A binder for this site on a bacterial MmcQ/YjbR family DNA-binding protein faced a problem of mixed chemistry. Aromatic and aliphatic side chains, which favor burial, lay among lysines and acidic residues, which are costly to strip of water without a polar partner. The structures and outcomes described here were all computed, and none came from an assay.

The target sequence was: MSFSGATEEVQWEDHLLFKVGGKIFVISALDNTAENMMSMKCDPEIFDELVESEGIVPAPYLAKAKWIAVKKNCRLKPAELKALIKTSYNLVFQKLPKRVKTEIQFPS

The starting binder, a nanobody, was: QVQLVETGGGLVQPGGSLRLSCTASGFTFSDQFITWYRQAPGKQRELVAVILSDDSDTNYTDSVRGRFTISRDNTKNMVYLQMNSLKPEDTAVYYCNVLYSSSWGQGTQVTVSS

The two are predicted to dock like this:
Amino acid sequence: MSFSGATEEVQWEDHLLFKVGGKIFVISALDNTAENMMSMKCDPEIFDELVESEGIVPAPYLAKAKWIAVKKNCRLKPAELKALIKTSYNLVFQKLPKRVKTEIQFPS
Amino acid sequence: QVQLVETGGGLVQPGGSLRLSCTASGFTFSDQFITWYRQAPGKQRELVAVILSDDSDTNYTDSVRGRFTISRDNTKNMVYLQMNSLKPEDTAVYYCNVLYSSSWGQGTQVTVSS
């Protein structure tokens, strides 16, 4: 699934950042040996339950902001992972300034 | 290349205040999650504070909560650490960094001494 307005950039050769409207919604490890494969913003209502799943933990230093980290050993199916990523995109998108949201949805 | 520069350290009395500044060359802070760490002699580097893209999304290690404030000024491409009510145990070299980065600047020395 394509995310409107999403961009990516390499951070310090260590991580790949996925952004919408200039704001990060996924942090992905470039190092194949990294314990945490990717991190994203989570729906606050399911955060506590979701981080009890094997392979899903509160993202280091970002737990107060309800970010999760997904490890390589998680049992998520590809569709479930895509849904979590989409939730992160939506949560970040909704907090963007109205003008920025309009430009992403209705580009000139 | 991309470098982070910490400034604003110094010698201060207990109870005093300092404001640390973090600047970057080669990129902008507005889109990044930024951290402050500190390292006292003979100890491991520890997290002090983190600020996400939204300035209200901040977190602090327990020992500094209520005394230190991390903030961002995107118009100046700056991140700050306001340190109030300083204690001798805050003495350390302070580093800023992009979250999860393994690349470190030289840091700025803060010394709290009576």

Residues are numbered sequentially along each chain, not by an antibody convention. Every substitution was made in the binder, and each step was compared with the working design, the best found up to that point.

The first step was Q32F, in CDR1. If it were made, binding would probably be improved. The glutamine had only grazed the target, whereas the phenylalanine packed against target V10, W12 and L17, plausibly burying nonpolar surface that an amide covered poorly. CDR3 also gained hydrogen bonds to target W12 and E13. Q32F entered the working design.

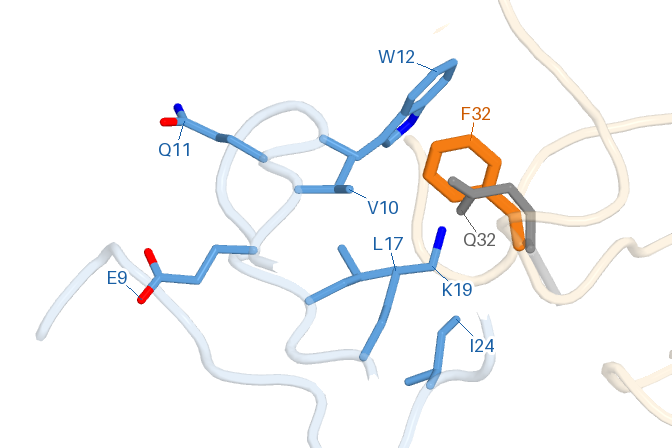
Q32F near target V10, W12 and L17, with the old side chain gray, the new one orange and target residues blue. The close-ups each come from a single predicted structure, whose polar contacts are dashed; the description keeps to bonds found in a majority of the models.

In comparison with that design, a binder carrying D31G, F33S, T58Q and Y100R showed a large predicted loss of affinity. No reliable pose emerged. The changes removed the salt bridge from D31 to target K19, the ring of F33 from among target I24, I27, L62 and W67, and the ring of Y100 from target P60. Blame could not be apportioned, and the set was discarded.

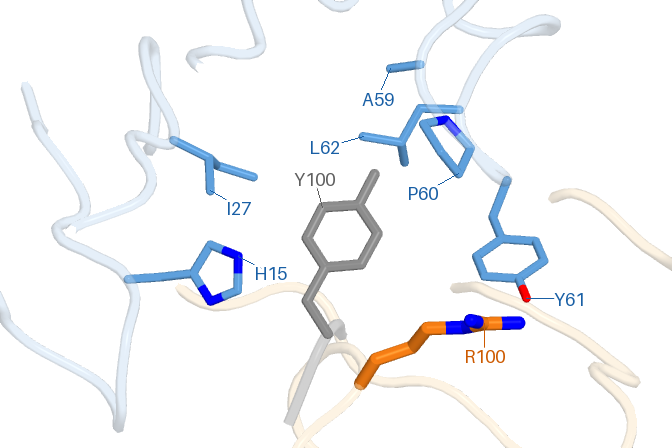
Y100R, overlaid on the earlier pose, near target I27, P60 and Y61.

In silico, F33L, S101Y and S103Y together lowered affinity sharply. The complex could not be modelled with confidence. Leucine kept position 33 nonpolar but lacked the flat ring, while bulky tyrosines replaced serines that had hydrogen-bonded to target E13. Either change might have spoiled the fit, and none was kept.

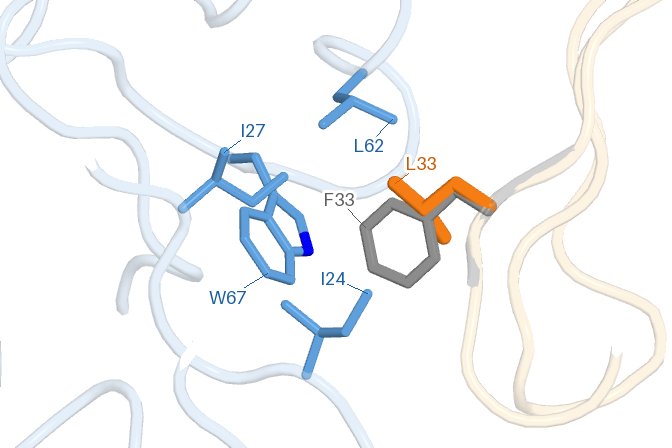
F33L, overlaid on the earlier pose, near target I24, I27, L62 and W67.

What F33D alone did to predicted binding was weaken it greatly. Again there was no dependable pose, but here the position responsible was clear. A carboxylate probably could neither replace the ring's packing nor recover its lost hydration in so nonpolar a pocket. F33 stayed.

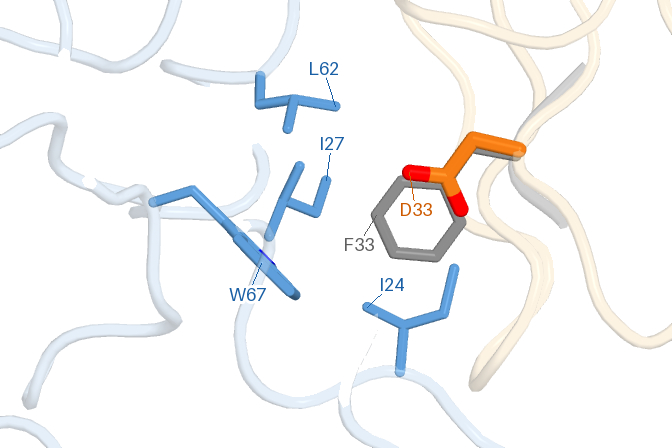
F33D, overlaid on the earlier pose, near target I24, I27, L62 and W67.

If S102A were made, binding would probably be about the same. Alanine lost the side-chain hydrogen bond to target E13 but kept the backbone one, suggesting that the hydroxyl contributed little. The working design was unchanged.

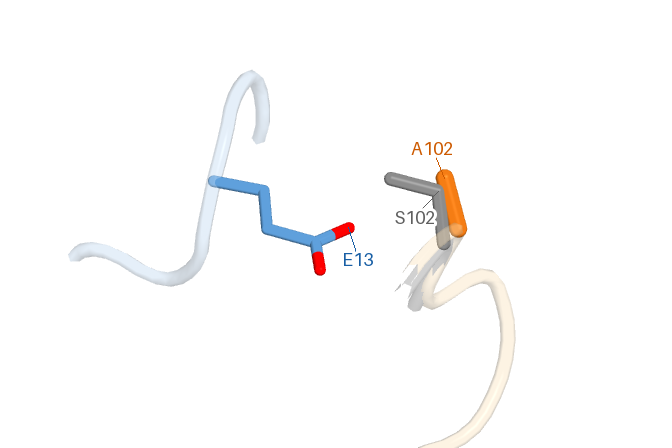
S102A beside target E13.

Relative to the working design, the binder with S53Q, V98I, L99Y and S102N showed a predicted gain in affinity. Where serine had only packed on target K23, Q53 also reached I24 and hydrogen-bonded to its backbone. Y99 gave up leucine's contact with target Y61, kept L62, and added I27 and P60, taking over the bond to the P60 backbone from binder Y100. I98 and N102 preserved the contacts with target W12 and E13. Longer side chains that both packed and bonded offered a likely explanation, and all four substitutions were carried forward.

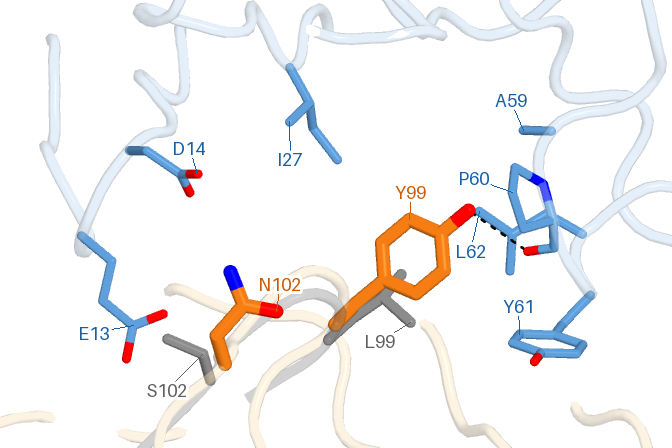
L99Y and S102N near target E13, I27, P60 and L62.

In silico, F27I, D31G and Y100L then raised affinity. Binder I27 still lay against target W12, and G31 exchanged the salt bridge with target K19 for a backbone hydrogen bond. L100 retained only target H15 among the tyrosine's partners, while binder D57 gained a salt bridge to target K41. These trades did not clearly explain the gain, but they showed that D31G, earlier part of a losing set, could be accommodated. All three joined the working design.

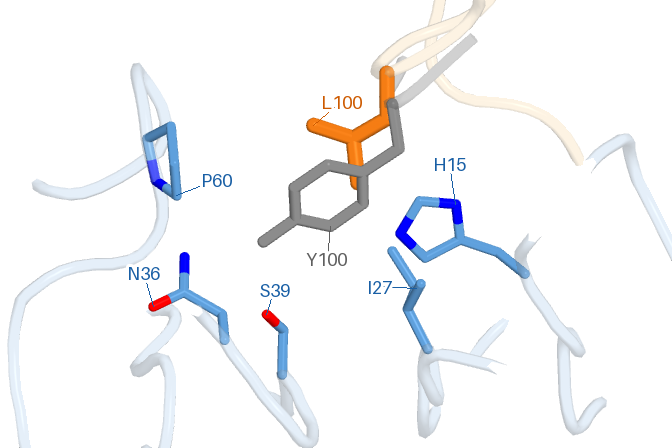
Y100L near target H15, I27, S39 and P60.

The computed effect of Q53A, Y99M and N102D was to weaken binding severely. No trustworthy pose remained. Alanine and methionine could not reproduce the hydrogen bonds to the backbone of target I24 and P60, and the aspartate would have brought negative charge near target E13. The set was dropped.

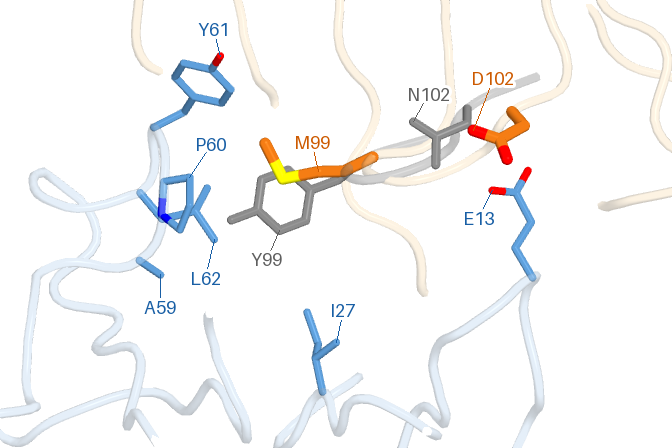
Y99M and N102D, overlaid on the earlier pose, near target E13, P60 and L62.

Were F32I, V50I, D54S and Y99R made, binding would probably be badly compromised. The pose was too uncertain to read. Rings that had packed on target W12 and L17 and on P60 and L62 were gone, as was the charge that paired D54 with target K95. None of the changes was retained.

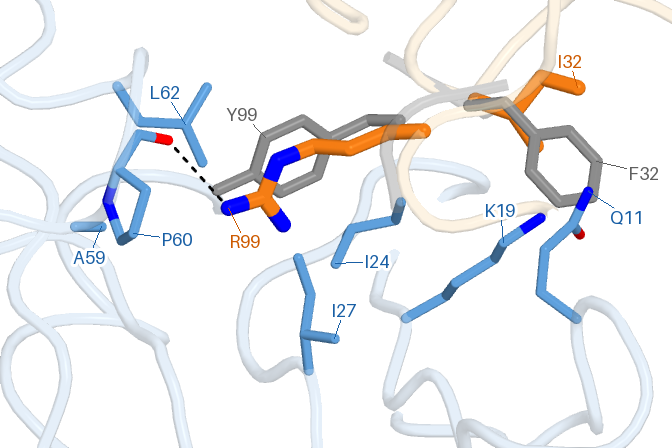
Y99R and F32I near target K19, I24, P60 and L62.

Against the working design, the variant with I27V, F33N, D57W and Y99W showed a steep drop in predicted affinity. It too lacked a credible pose. An amide replaced the ring at 33, the salt bridge to target K41 became impossible, and position 99 lost its hydroxyl. Added aromatic bulk evidently did not compensate, and the variant was set aside.

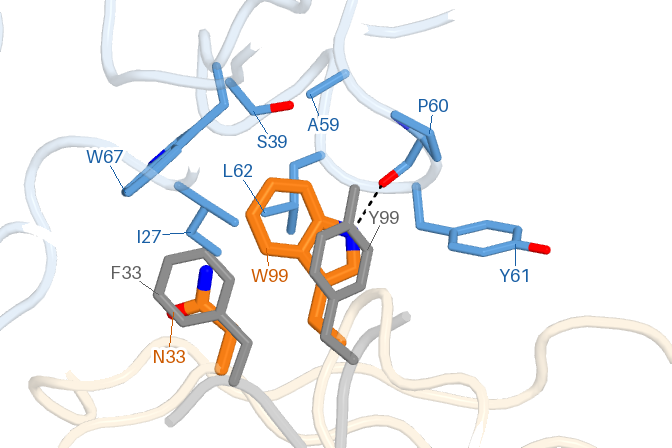
Y99W and F33N near target I27, P60, L62 and W67.

In silico, F33Y by itself lowered affinity greatly. Although it added only a hydroxyl, no convincing pose was found. The pocket of target I24, I27, L62 and W67 presumably offered that group neither room nor a partner, so aromaticity alone was not enough. Phenylalanine was kept.

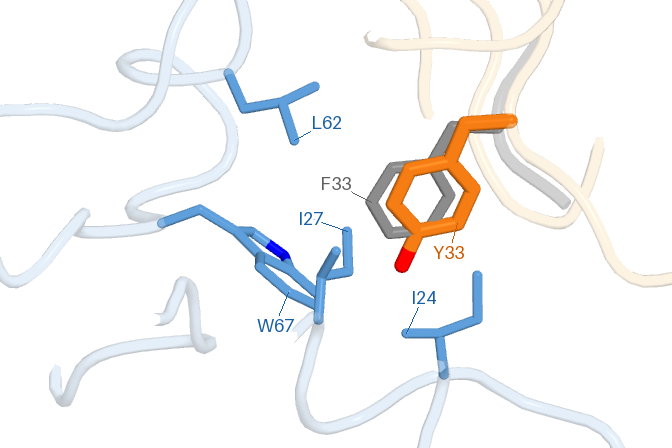
F33Y near target I24, I27, L62 and W67.

What I27L, F33I and L52W did to modelled binding was weaken it substantially. Binder L27 slipped off target W12, I33 reached only L62 in the pocket, and W52 traded target W67 for A65. The salt bridges to target K41 and K95 also disappeared. Since every replacement was nonpolar, shape seemed to be at fault, and the working design stood.

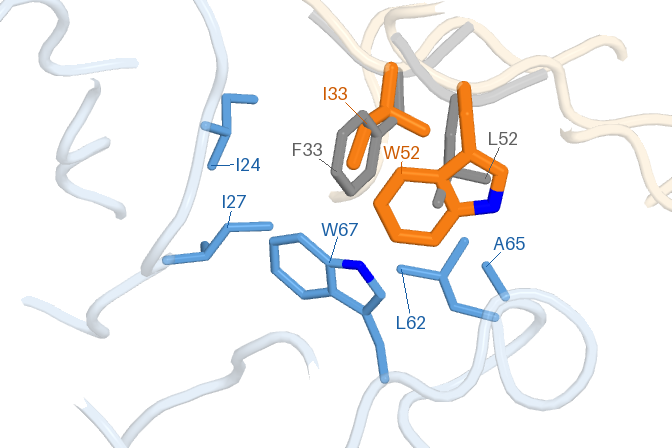
L52W and F33I near target I24, L62, A65 and W67.

If Q53A were made alone, binding would probably be much poorer. Alanine scarcely reached target K23 and lost both the packing and the hydrogen bond at I24, while binder I27 left target W12. This isolated change suggested that the glutamine's length and amide helped seat the binder. Q53 remained.

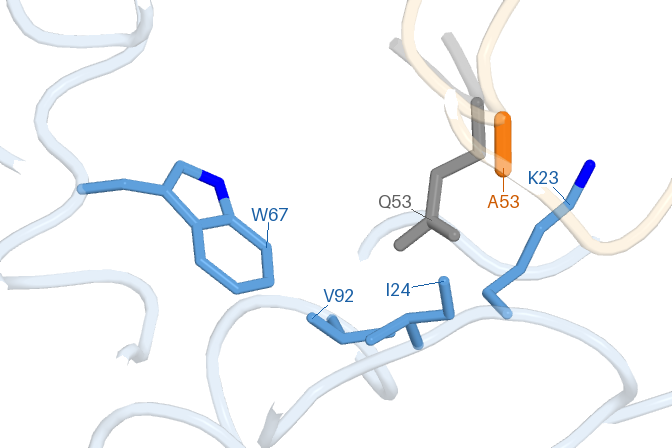
Q53A near target K23 and I24.

Compared with the working design, the binder bearing L52E, L100I and N102H showed a large computed loss of affinity. E52 gained a salt bridge to target K41 and a hydrogen bond to W67, I100 spread onto target W12, L17 and I27, and H102 bonded to target D14. However, packing at 52 was lost, binder F32 left target W12, and F33 left target I27. The new contacts apparently did not repay that disturbance, and the set was rejected.

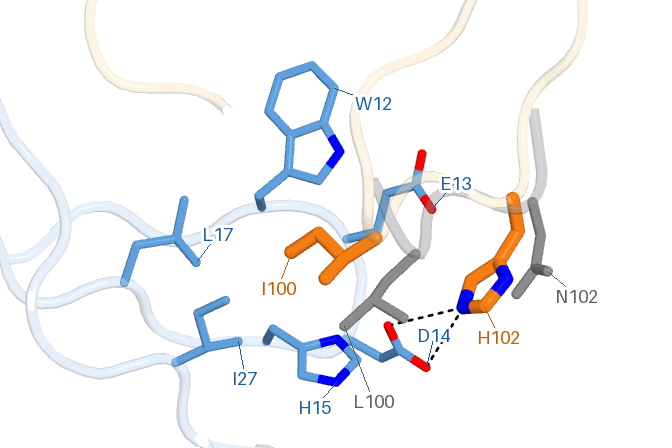
L100I and N102H near target W12, D14, H15 and L17.

In silico, T58D, S101K and S103N lowered affinity. D58 formed a salt bridge with target K64, but neither K101 nor N103 kept its serine's hydrogen bond to target E13, and binder V50 and N59 lost their holds on target L62 and Y61. An exposed ion pair may have been worth less than these contacts. Nothing was carried forward.

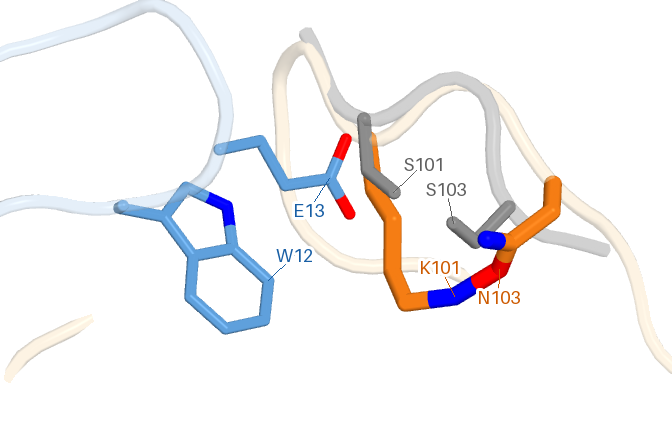
S101K and S103N beside target W12 and E13.

The predicted effect of F32Y, T58K, Y99F and L100A was a much weaker interaction. Y32 kept target L17 but lost W12, and K58 lost the backbone bond to target K64. F99, lacking the hydroxyl, no longer bonded to target P60 and packed only on L62, while A100 still touched target H15. The hydroxyl may have positioned the ring at 99, though this step did not isolate it. The set was discarded.

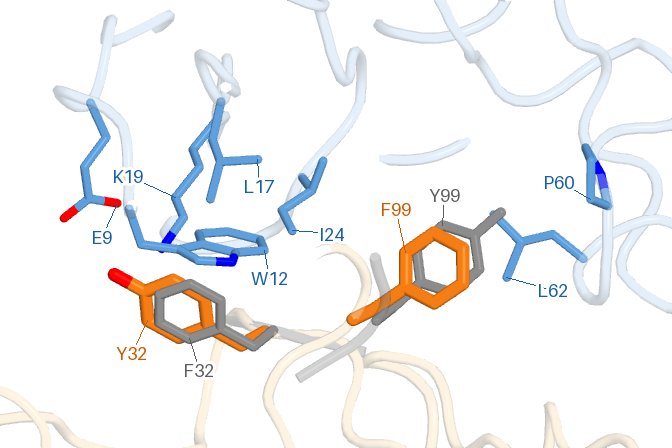
Y99F and F32Y near target W12, L17, P60 and L62.

If I27Y, L52K and Y99K were introduced, binding would probably suffer heavily. No pose could be assigned with confidence. Lysines replaced side chains that had covered target P60, L62 and W67, likely a poor exchange on nonpolar surface flanked by the target's own lysines. The working design was retained.

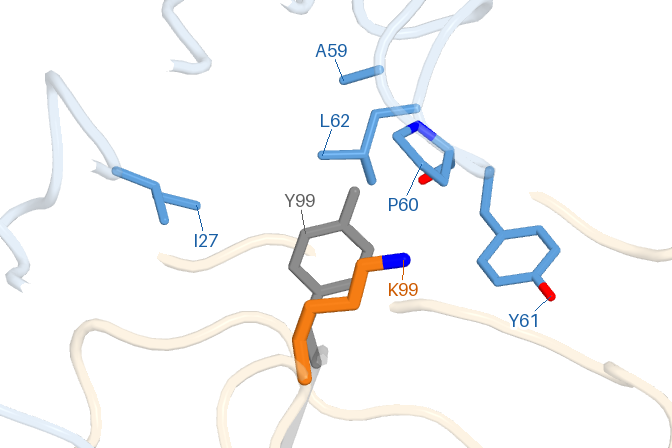
Y99K, overlaid on the earlier pose, near target I27, P60 and L62.

Beside the working design, the variant with G31D, F33S, Q53A and I98V showed a large loss of predicted affinity. It had no reliable pose. Two changes restored starting residues, but the others removed the ring at 33 and the glutamine at 53, each already sensitive on its own. This variant was also dropped.

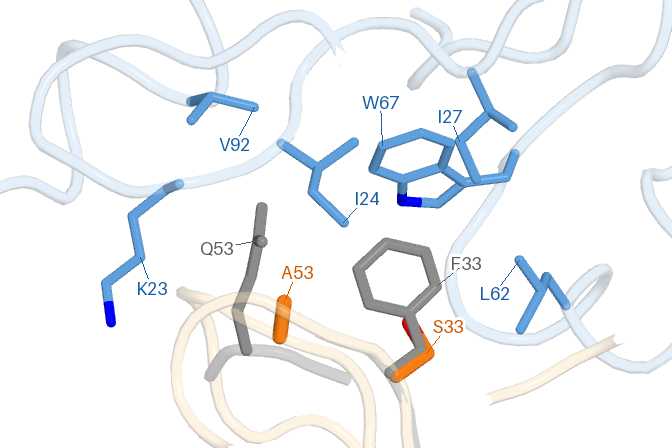
F33S and Q53A, overlaid on the earlier pose, near target K23, I24, L62 and W67.

The best design overall thus carried F27I, D31G, Q32F, S53Q, V98I, L99Y, Y100L and S102N. It was predicted to bind far better than the starting nanobody, with a confidently modelled interface.

Its sequence was: QVQLVETGGGLVQPGGSLRLSCTASGITFSGFFITWYRQAPGKQRELVAVILQDDSDTNYTDSVRGRFTISRDNTKNMVYLQMNSLKPEDTAVYYCNIYLSNSWGQGTQVTVSS

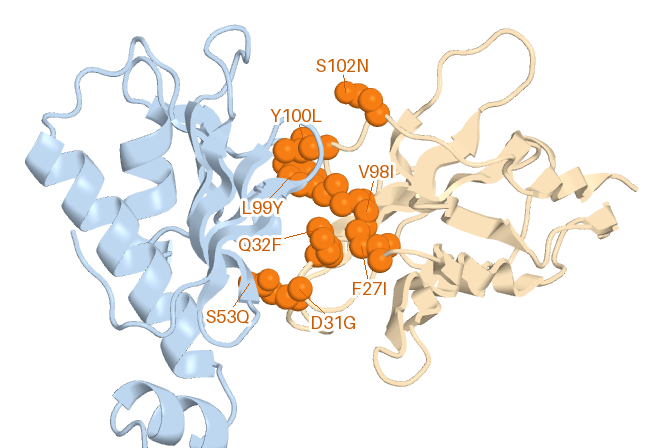
The final complex, with the target pale blue, the binder pale orange and side chains that differ from the start shown as orange spheres.

The predictions favored closely fitted nonpolar packing supported by hydrogen bonds to the target's backbone. The clearest preferences were for phenylalanine at binder position 33, among target I24, I27, L62 and W67, phenylalanine at 32, against target W12 and L17, and glutamine at 53, reaching target I24. Grouped substitutions gave less direct support for tyrosine at 99, bonded to target P60, leucine at 52, small polar residues at 101 and 103 facing target E13, and aspartates at 54 and 57 opposite target K95 and K41. Position 102 appeared to work mainly through its backbone. The predictions argued against any of the tested replacements for F33, against shortening Q53, and against adding charge or bulk at the expense of existing packing.